The target is an Apple domain of human coagulation factor XI, a protein of the blood-clotting cascade. The binding site lies across several β-strands and nearby loops, where acidic side chains are interspersed with hydrophobic ones and bordered by basic residues.

Target sequence: CHSSFYHDTDFLGEELDIVAAKSHEACQKLCTNAVRCQFFTYTPAQASCNEGKGKCYLKLSSNGSPTKILHGRGGISGYTLRLC

The binder is a 125-residue nanobody that starts as: EVQLVESGGGLVQPGGSLRLSCAASGFKFSDRAMSWVRQAPGKGLEWIGRIFISGRTYYNPSLKSLVTISRDNSKNTLYLQMNSLRAEDTATYYCARVDENSISDAGDLGAFDYWGQGTTVTVSS

Predicted complex (target, then binder):
């Protein structure tokens, strides 16, 4: 069970959806509630963008793990809690 | 082997409509985000839009009023509906598959790992 948040980390994978979220915790909840979502990357809002909401990138892969992990872009990533 | 085969191009009068198809094979179509891209003669590539696995679509703002992207996972087919066509919409239209290692930022045009051969649309009065 991977309940941790991975700061300054982008999890890459197949693009399920992009939705608005107020926080990385909300993004994890959205991924957990979307049956096909396995992991996510949350990008926080800048003050002038998206009315204070960040973007929640919902993703999947063939084995449930990111296909590539990047650092240095300011994202916050994590996994679905469905398997917890 | 991955194959993407576009069809439905041809000659159309200004103001007309056209639906392009992209037949996909060699991969699990329902597990992949897909995109349409076009290239007018003598011009660079212009991104049209992306359709996510969920079916949600995201369009180039300059083309949003002219196009609709859809998919039929039971037929492994991606569609591009174009309306109110103009001479400047003359281009080769490509179906492309989004790379699993793509960065999910808005406007990422270079994130495609496989492209079709293209289908040519000519809008002429």
């Amino acid at each position: 069970c991977h309940s941790s948040f991975y700061h300054d980390t982008d999890f890459l994978g197949e693009e399920l959806d992009i939705v608005a979220a107020k926080s990385h915790e909300a993004c994890q909840k959205l991924c957990t509630n979307a049956v096909r979502c396995q992991f996510f990357t949350y990008t926080p809002a800048q003050a002038s963008c998206n009315e204070g909401k960040g973007k929640c990138y919902l993703k999947l892969s063939s084995n449930g793990s990111p296909t590539k992990i990047l650092h240095g872009r300011g994202g916050i990533s994590g996994y679905t809690l469905r398997l917890c | 082997e991955v194959q993407l085969v576009e069809s439905g191009g041809g000659l159309v009068q200004p103001g007309g409509s056209l639906r392009l198809s992209c037949a996909a094979s060699g991969f699990k179509f329902s597990d992949r985000a897909m995109s349409w891209v076009r290239q007018a003669p003598g011009k660079g590539l212009e991104w049209i839009g992306r359709i996510f696995i969920s079916g949600r679509t995201y369009y180039n703002p300059s083309l949003k009023s002219l196009v609709t992207i859809s998919r039929d996972n039971s037929k492994n087919t991606l569609y591009l509906q174009m309306n109110s066509l103009r001479a400047e919409d003359t281009a080769t239209y490509y179906c492309a598959r989004v790379d699993e290692n793509s960065i999910s930022d808005a406007g990422d045009l270079g994130a495609f790992d496989y492209w079709g051969q293209g289908t040519t649309v000519t809008v002429s009065s």

Numbering runs sequentially along each chain and does not follow an antibody scheme. In the starting complex, the binder's CDR2 lies along the target strand from E14 to I18, CDR1 reaches target E14 and R36, and CDR3 extends from target G13 and E15 toward Y57, T67 and R73. All structures and binding effects here are computed, and only experiments could confirm them. Each mutant is compared with the reference, the best design so far.

## Mutant 1: V98→Y

The V98→Y mutation is predicted to leave the nanobody less able to bind. In CDR3, V98 only grazes target E14 and E15. The tyrosine mutant cannot be placed reliably on the target, so its contacts are unknown, though the ring may be too large for this position. Valine stays.

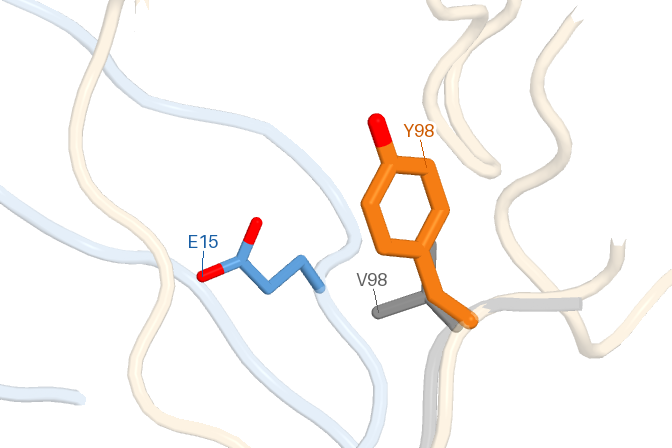
The V98→Y mutation near target E15, with the old side chain in gray, the new one in orange and the target residue in blue. The close-ups each come from a single predicted structure, whose polar contacts are dashed; the discussion ignores those that don't recur across predictions.

## Mutant 2: D105→E

In the model, D105→E leaves the stability of the complex essentially unchanged. The CDR3 aspartate just brushes target Y57 and R73, whereas the longer glutamate lies against I18 and Y57, hydrogen-bonds to Y57 and forms a salt bridge with K55. Elsewhere, binder R50 and Y58 gain contacts, while binder S30 loses its backbone hydrogen bond to target R36. The added contacts bring no net advantage, and the reference stands.

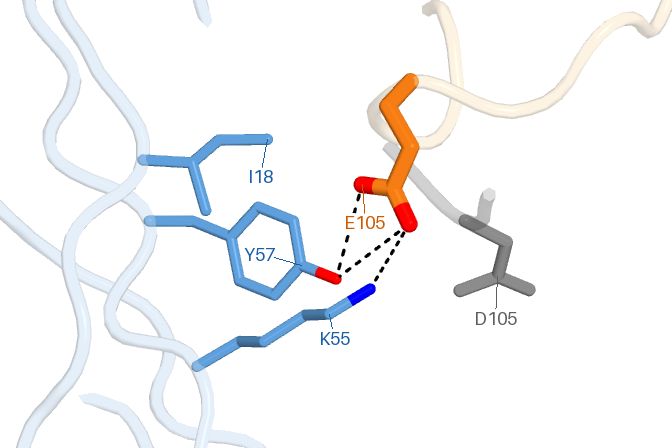
D105→E with target I18, K55 and Y57, the old binder superimposed on the new pose.

## Mutant 3: R32→K/I103→P

With R32→K/I103→P, predicted binding goes up sharply. In CDR1, lysine keeps the arginine's packing and salt bridge with target E14. In CDR3, isoleucine touches target L70 and R73, while proline retains only L70. Binder Y58 gains a hydrogen bond to the backbone of target I18, and binder E100 settles against target G13.

Proline may stiffen the loop in a useful shape, but this comparison cannot divide the credit between the mutations. Both enter the reference.

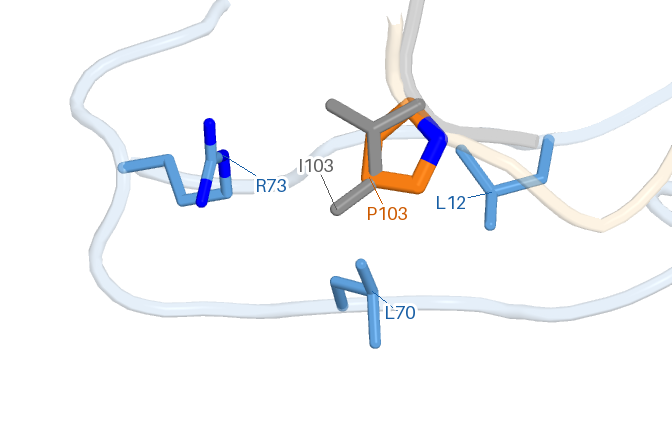
I103→P with target L12, L70 and R73.

## Mutant 4: Y58→D

For this binder, Y58→D is expected to help binding. The CDR2 tyrosine hydrogen-bonds to the backbone of target I18, while aspartate makes no lasting contact with the target. Binder R56 now bonds to that backbone instead, so the benefit may come from a better-placed arginine. D58 is carried forward.

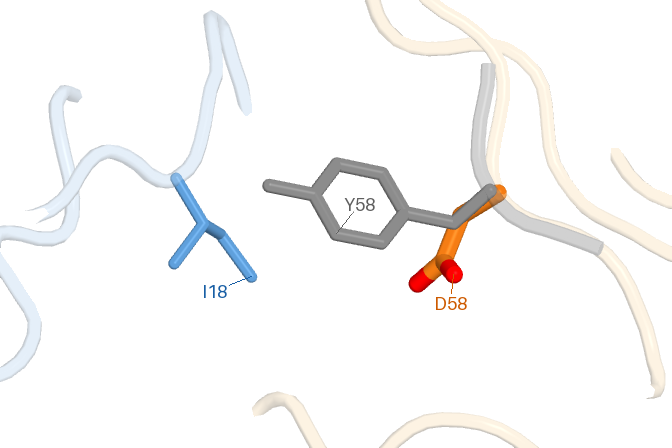
Y58→D with target I18.

## Mutant 5: I53→E

Against the reference, the I53→E mutant is predicted to be a much weaker binder. In CDR2, I53 nestles among target E14, E15, L16 and L60 and pairs its backbone with those of E15 and L16. The glutamate mutant has no dependable modelled pose. It probably suffers both from losing hydrophobic contact with the leucines and from bringing negative charge to an acidic strand. Isoleucine is retained.

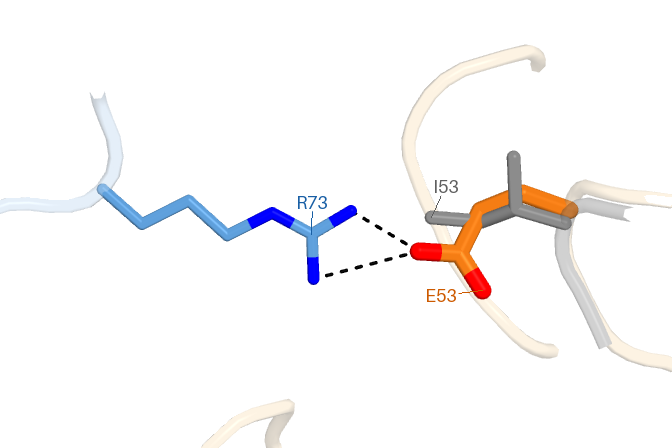
I53→E with target R73, the old binder superimposed on the new pose.

## Mutant 6: S104→G

Under S104→G, the modelled interface becomes stronger. The CDR3 serine hydrogen-bonds to target E15 and rests against E15 and Y57, whereas glycine only skims E15, I18 and Y57. Binder E100 also loses its packing against target G13. These losses do not explain the improvement, but G104 joins the reference.

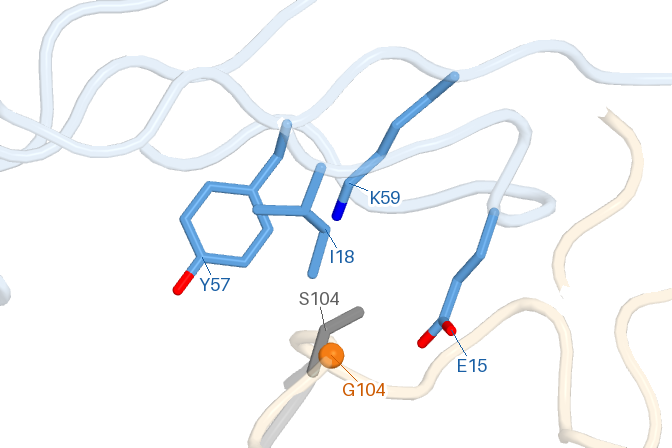
S104→G with target E15, I18, Y57 and K59.

## Mutant 7: D99→S

The D99→S mutation is predicted to leave the nanobody slightly better able to bind. The CDR3 aspartate has no persistent target contact. Serine lightly touches target G13 and E14, and binder S102 gains a hydrogen bond to target E15. Removing a negative charge near these glutamates plausibly eases repulsion. This mutant becomes the reference.

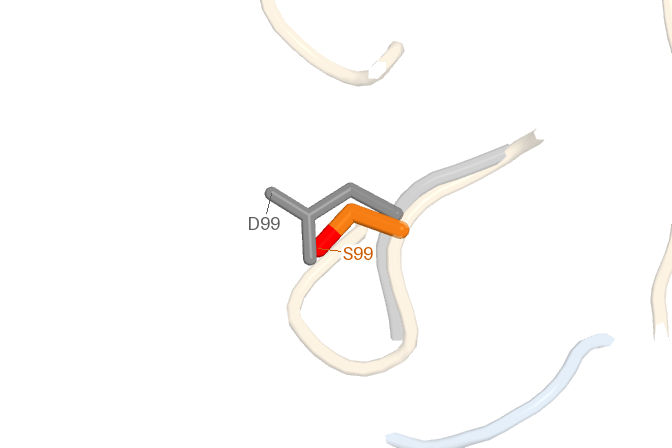
D99→S, with no target residue close enough to be drawn.

## Mutant 8: N101→Y

By calculation, N101→Y leaves the complex about as stable as before. The CDR3 asparagine hydrogen-bonds to target T67, and tyrosine packs against the same residue. One kind of contact appears to compensate for the other. The reference keeps N101.

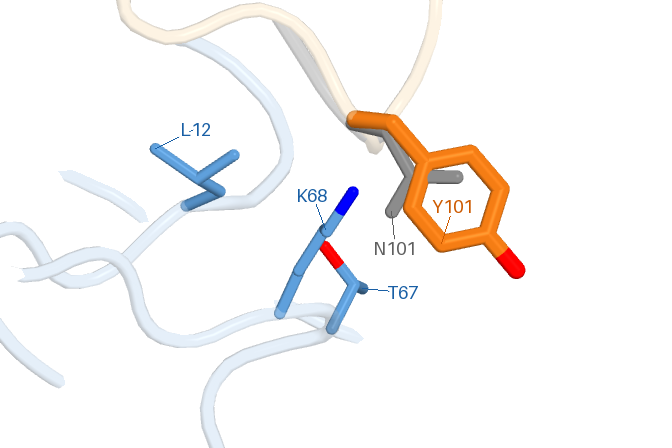
N101→Y with target L12, T67 and K68.

## Mutant 9: D31→S

With D31→S, predicted binding stays about where it is. The salt bridge from this CDR1 position to target R36 becomes a hydrogen bond, and binder S30 loses its backbone bond to R36. A neutral polar partner therefore seems sufficient for this arginine. The mutation is not adopted.

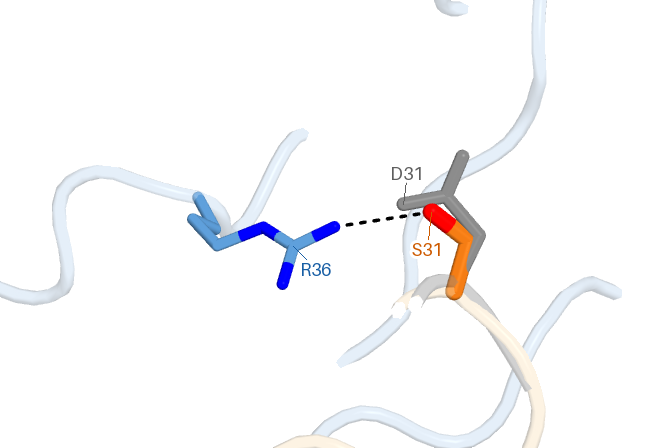
D31→S with target R36.

## Mutant 10: F52→W

For this binder, F52→W is expected to hinder binding severely. Both rings cover target E15, L16, D17 and I18, but the neighbouring contacts change. Binder I53 loses its backbone pairing with target E15, binder S54 loses a hydrogen bond to the backbone of target L16, and binder V98 no longer rests on E15.

New contacts from binder D31, E100 and N101 do not compensate. The larger ring probably pries CDR2 away from the target strand, and F52 remains.

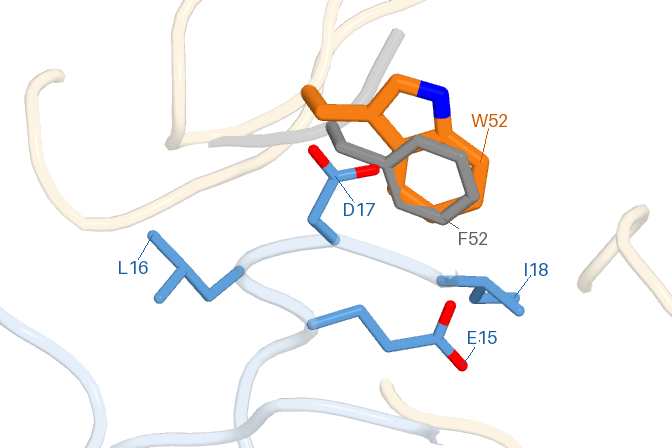
F52→W with target E15, L16, D17 and I18.

## Mutant 11: R56→V/N101→F

Compared with the reference, R56→V/N101→F is predicted to be the weaker binder. In CDR2, R56 lies against target D17, forms a salt bridge with it and hydrogen-bonds to the I18 backbone, while valine scarcely reaches either residue. At binder position 101, phenylalanine trades a hydrogen bond to target T67 for packing. Binder G104 gains a backbone bond to target E15, but binder S30, R50 and I53 lose contacts with target R36, E15 and L60, respectively.

Since the similar N101→Y is neutral, loss of the arginine is the likelier cause, although R56→V is not tested alone. Neither mutation is kept.

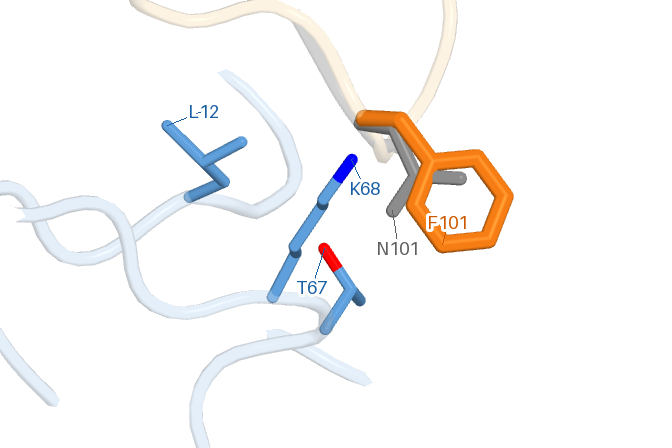
N101→F with target L12, T67 and K68.

## Mutant 12: G104→K

Under G104→K, the modelled interface becomes neither clearly stronger nor weaker. Glycine makes only glancing contacts, whereas lysine stretches along target D10, T41 and Y57, forming a salt bridge with D10 and a hydrogen bond to the R73 backbone. Meanwhile, binder S102 loses its bond to target E15, and binder P103 loses the packing it now has against R73.

The gains and losses may cancel. Glycine stays, but the tolerance for lysine suggests that small size alone does not explain its advantage over serine.

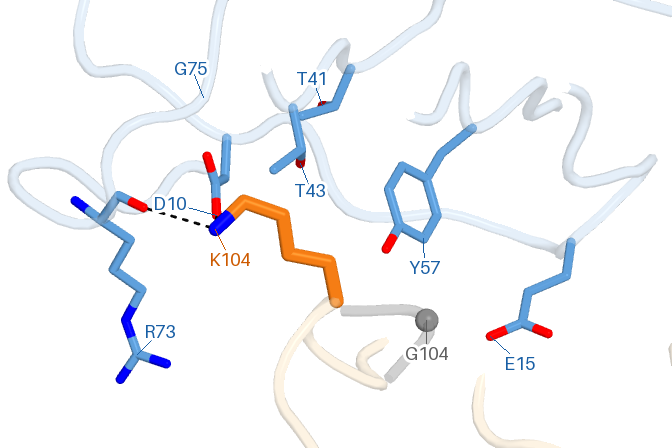
G104→K with target D10, E15, T41, T43, Y57, R73 and G75.

## Mutant 13: K32→R

The K32→R reversion is predicted to leave the nanobody less able to bind. Both side chains pack against target E14 and form a salt bridge with it, although with arginine the contact between binder P103 and target R73 disappears. The local contacts do not explain the preference. This single change does suggest that lysine contributes to the earlier R32→K/I103→P gain, and K32 is retained.

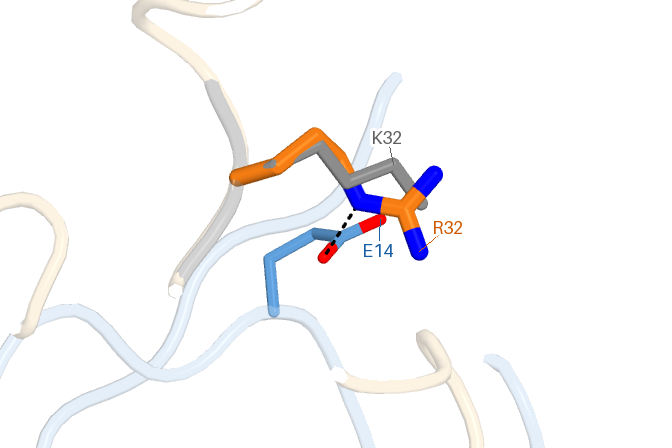
K32→R with target E14.

## Mutant 14: K32→R/F52→Y

In the model, K32→R/F52→Y greatly destabilizes the complex. Arginine again preserves the contacts with target E14, while tyrosine covers target L16, D17 and I18 but gives up E15. Binder V98 and S102 also lose their contacts with E15, and binder P103 leaves target R73. Gains elsewhere in CDR3, including a salt bridge from D105 to target K55, do not offset this.

The drop exceeds that of K32→R alone, which implicates the tyrosine. As with tryptophan, there may be no room for more than a phenyl ring. The reference is unchanged.

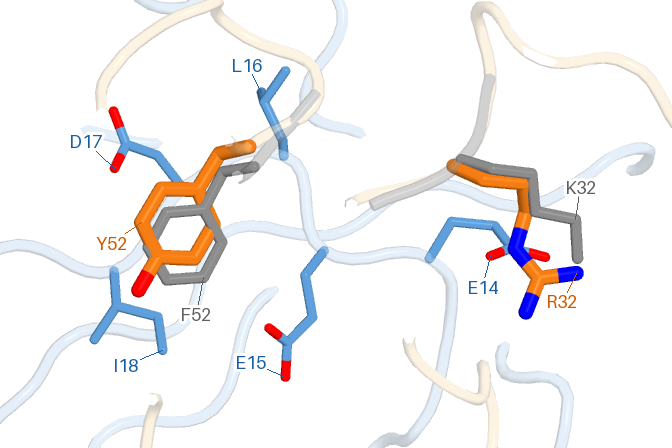
K32→R/F52→Y with target E14, E15, L16, D17 and I18.

## What the target asks of a binder

The best design carries R32→K/Y58→D/D99→S/I103→P/S104→G. It has a confidently modelled interface and is predicted to bind far better than the starting nanobody.

Final sequence: EVQLVESGGGLVQPGGSLRLSCAASGFKFSDKAMSWVRQAPGKGLEWIGRIFISGRTDYNPSLKSLVTISRDNSKNTLYLQMNSLRAEDTATYYCARVSENSPGDAGDLGAFDYWGQGTTVTVSS

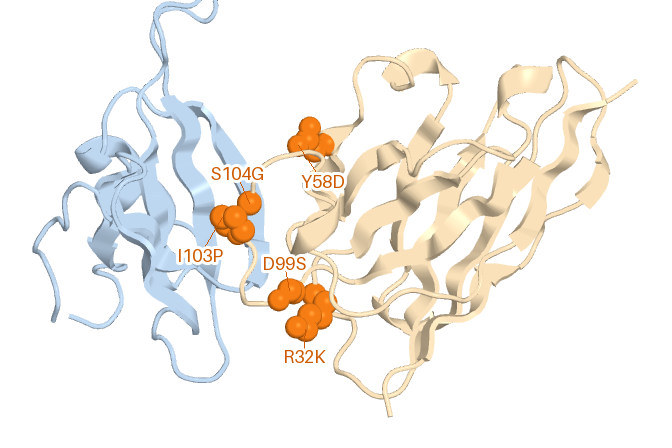
The whole final complex, with the target in pale blue, the binder in pale orange and the side chains that differ from the start as orange spheres.

The predictions favor a CDR2 that fits closely along the target strand from E14 to I18. Binder I53 and S54 supply backbone hydrogen bonds, while F52 and I53 provide hydrophobic packing. Around this core, positive side chains meet the strand's acids: binder K32 with target E14, R50 with E15, and R56 with D17. Lysine is preferred to arginine at position 32, and aspartate to tyrosine at 58.

In CDR3, the predictions favor glycine over serine at 104 and, slightly, serine over aspartate at 99. Proline at 103 belongs to the best design, though its separate effect is unknown. Binder positions 31, 101 and 105 tolerate the single substitutions tried, as 104 does lysine, without gaining from them. The changes to avoid are a larger or more polar ring at 52, an acid at 53, a bulky aromatic at 98 and, probably, removal of the arginine at 56.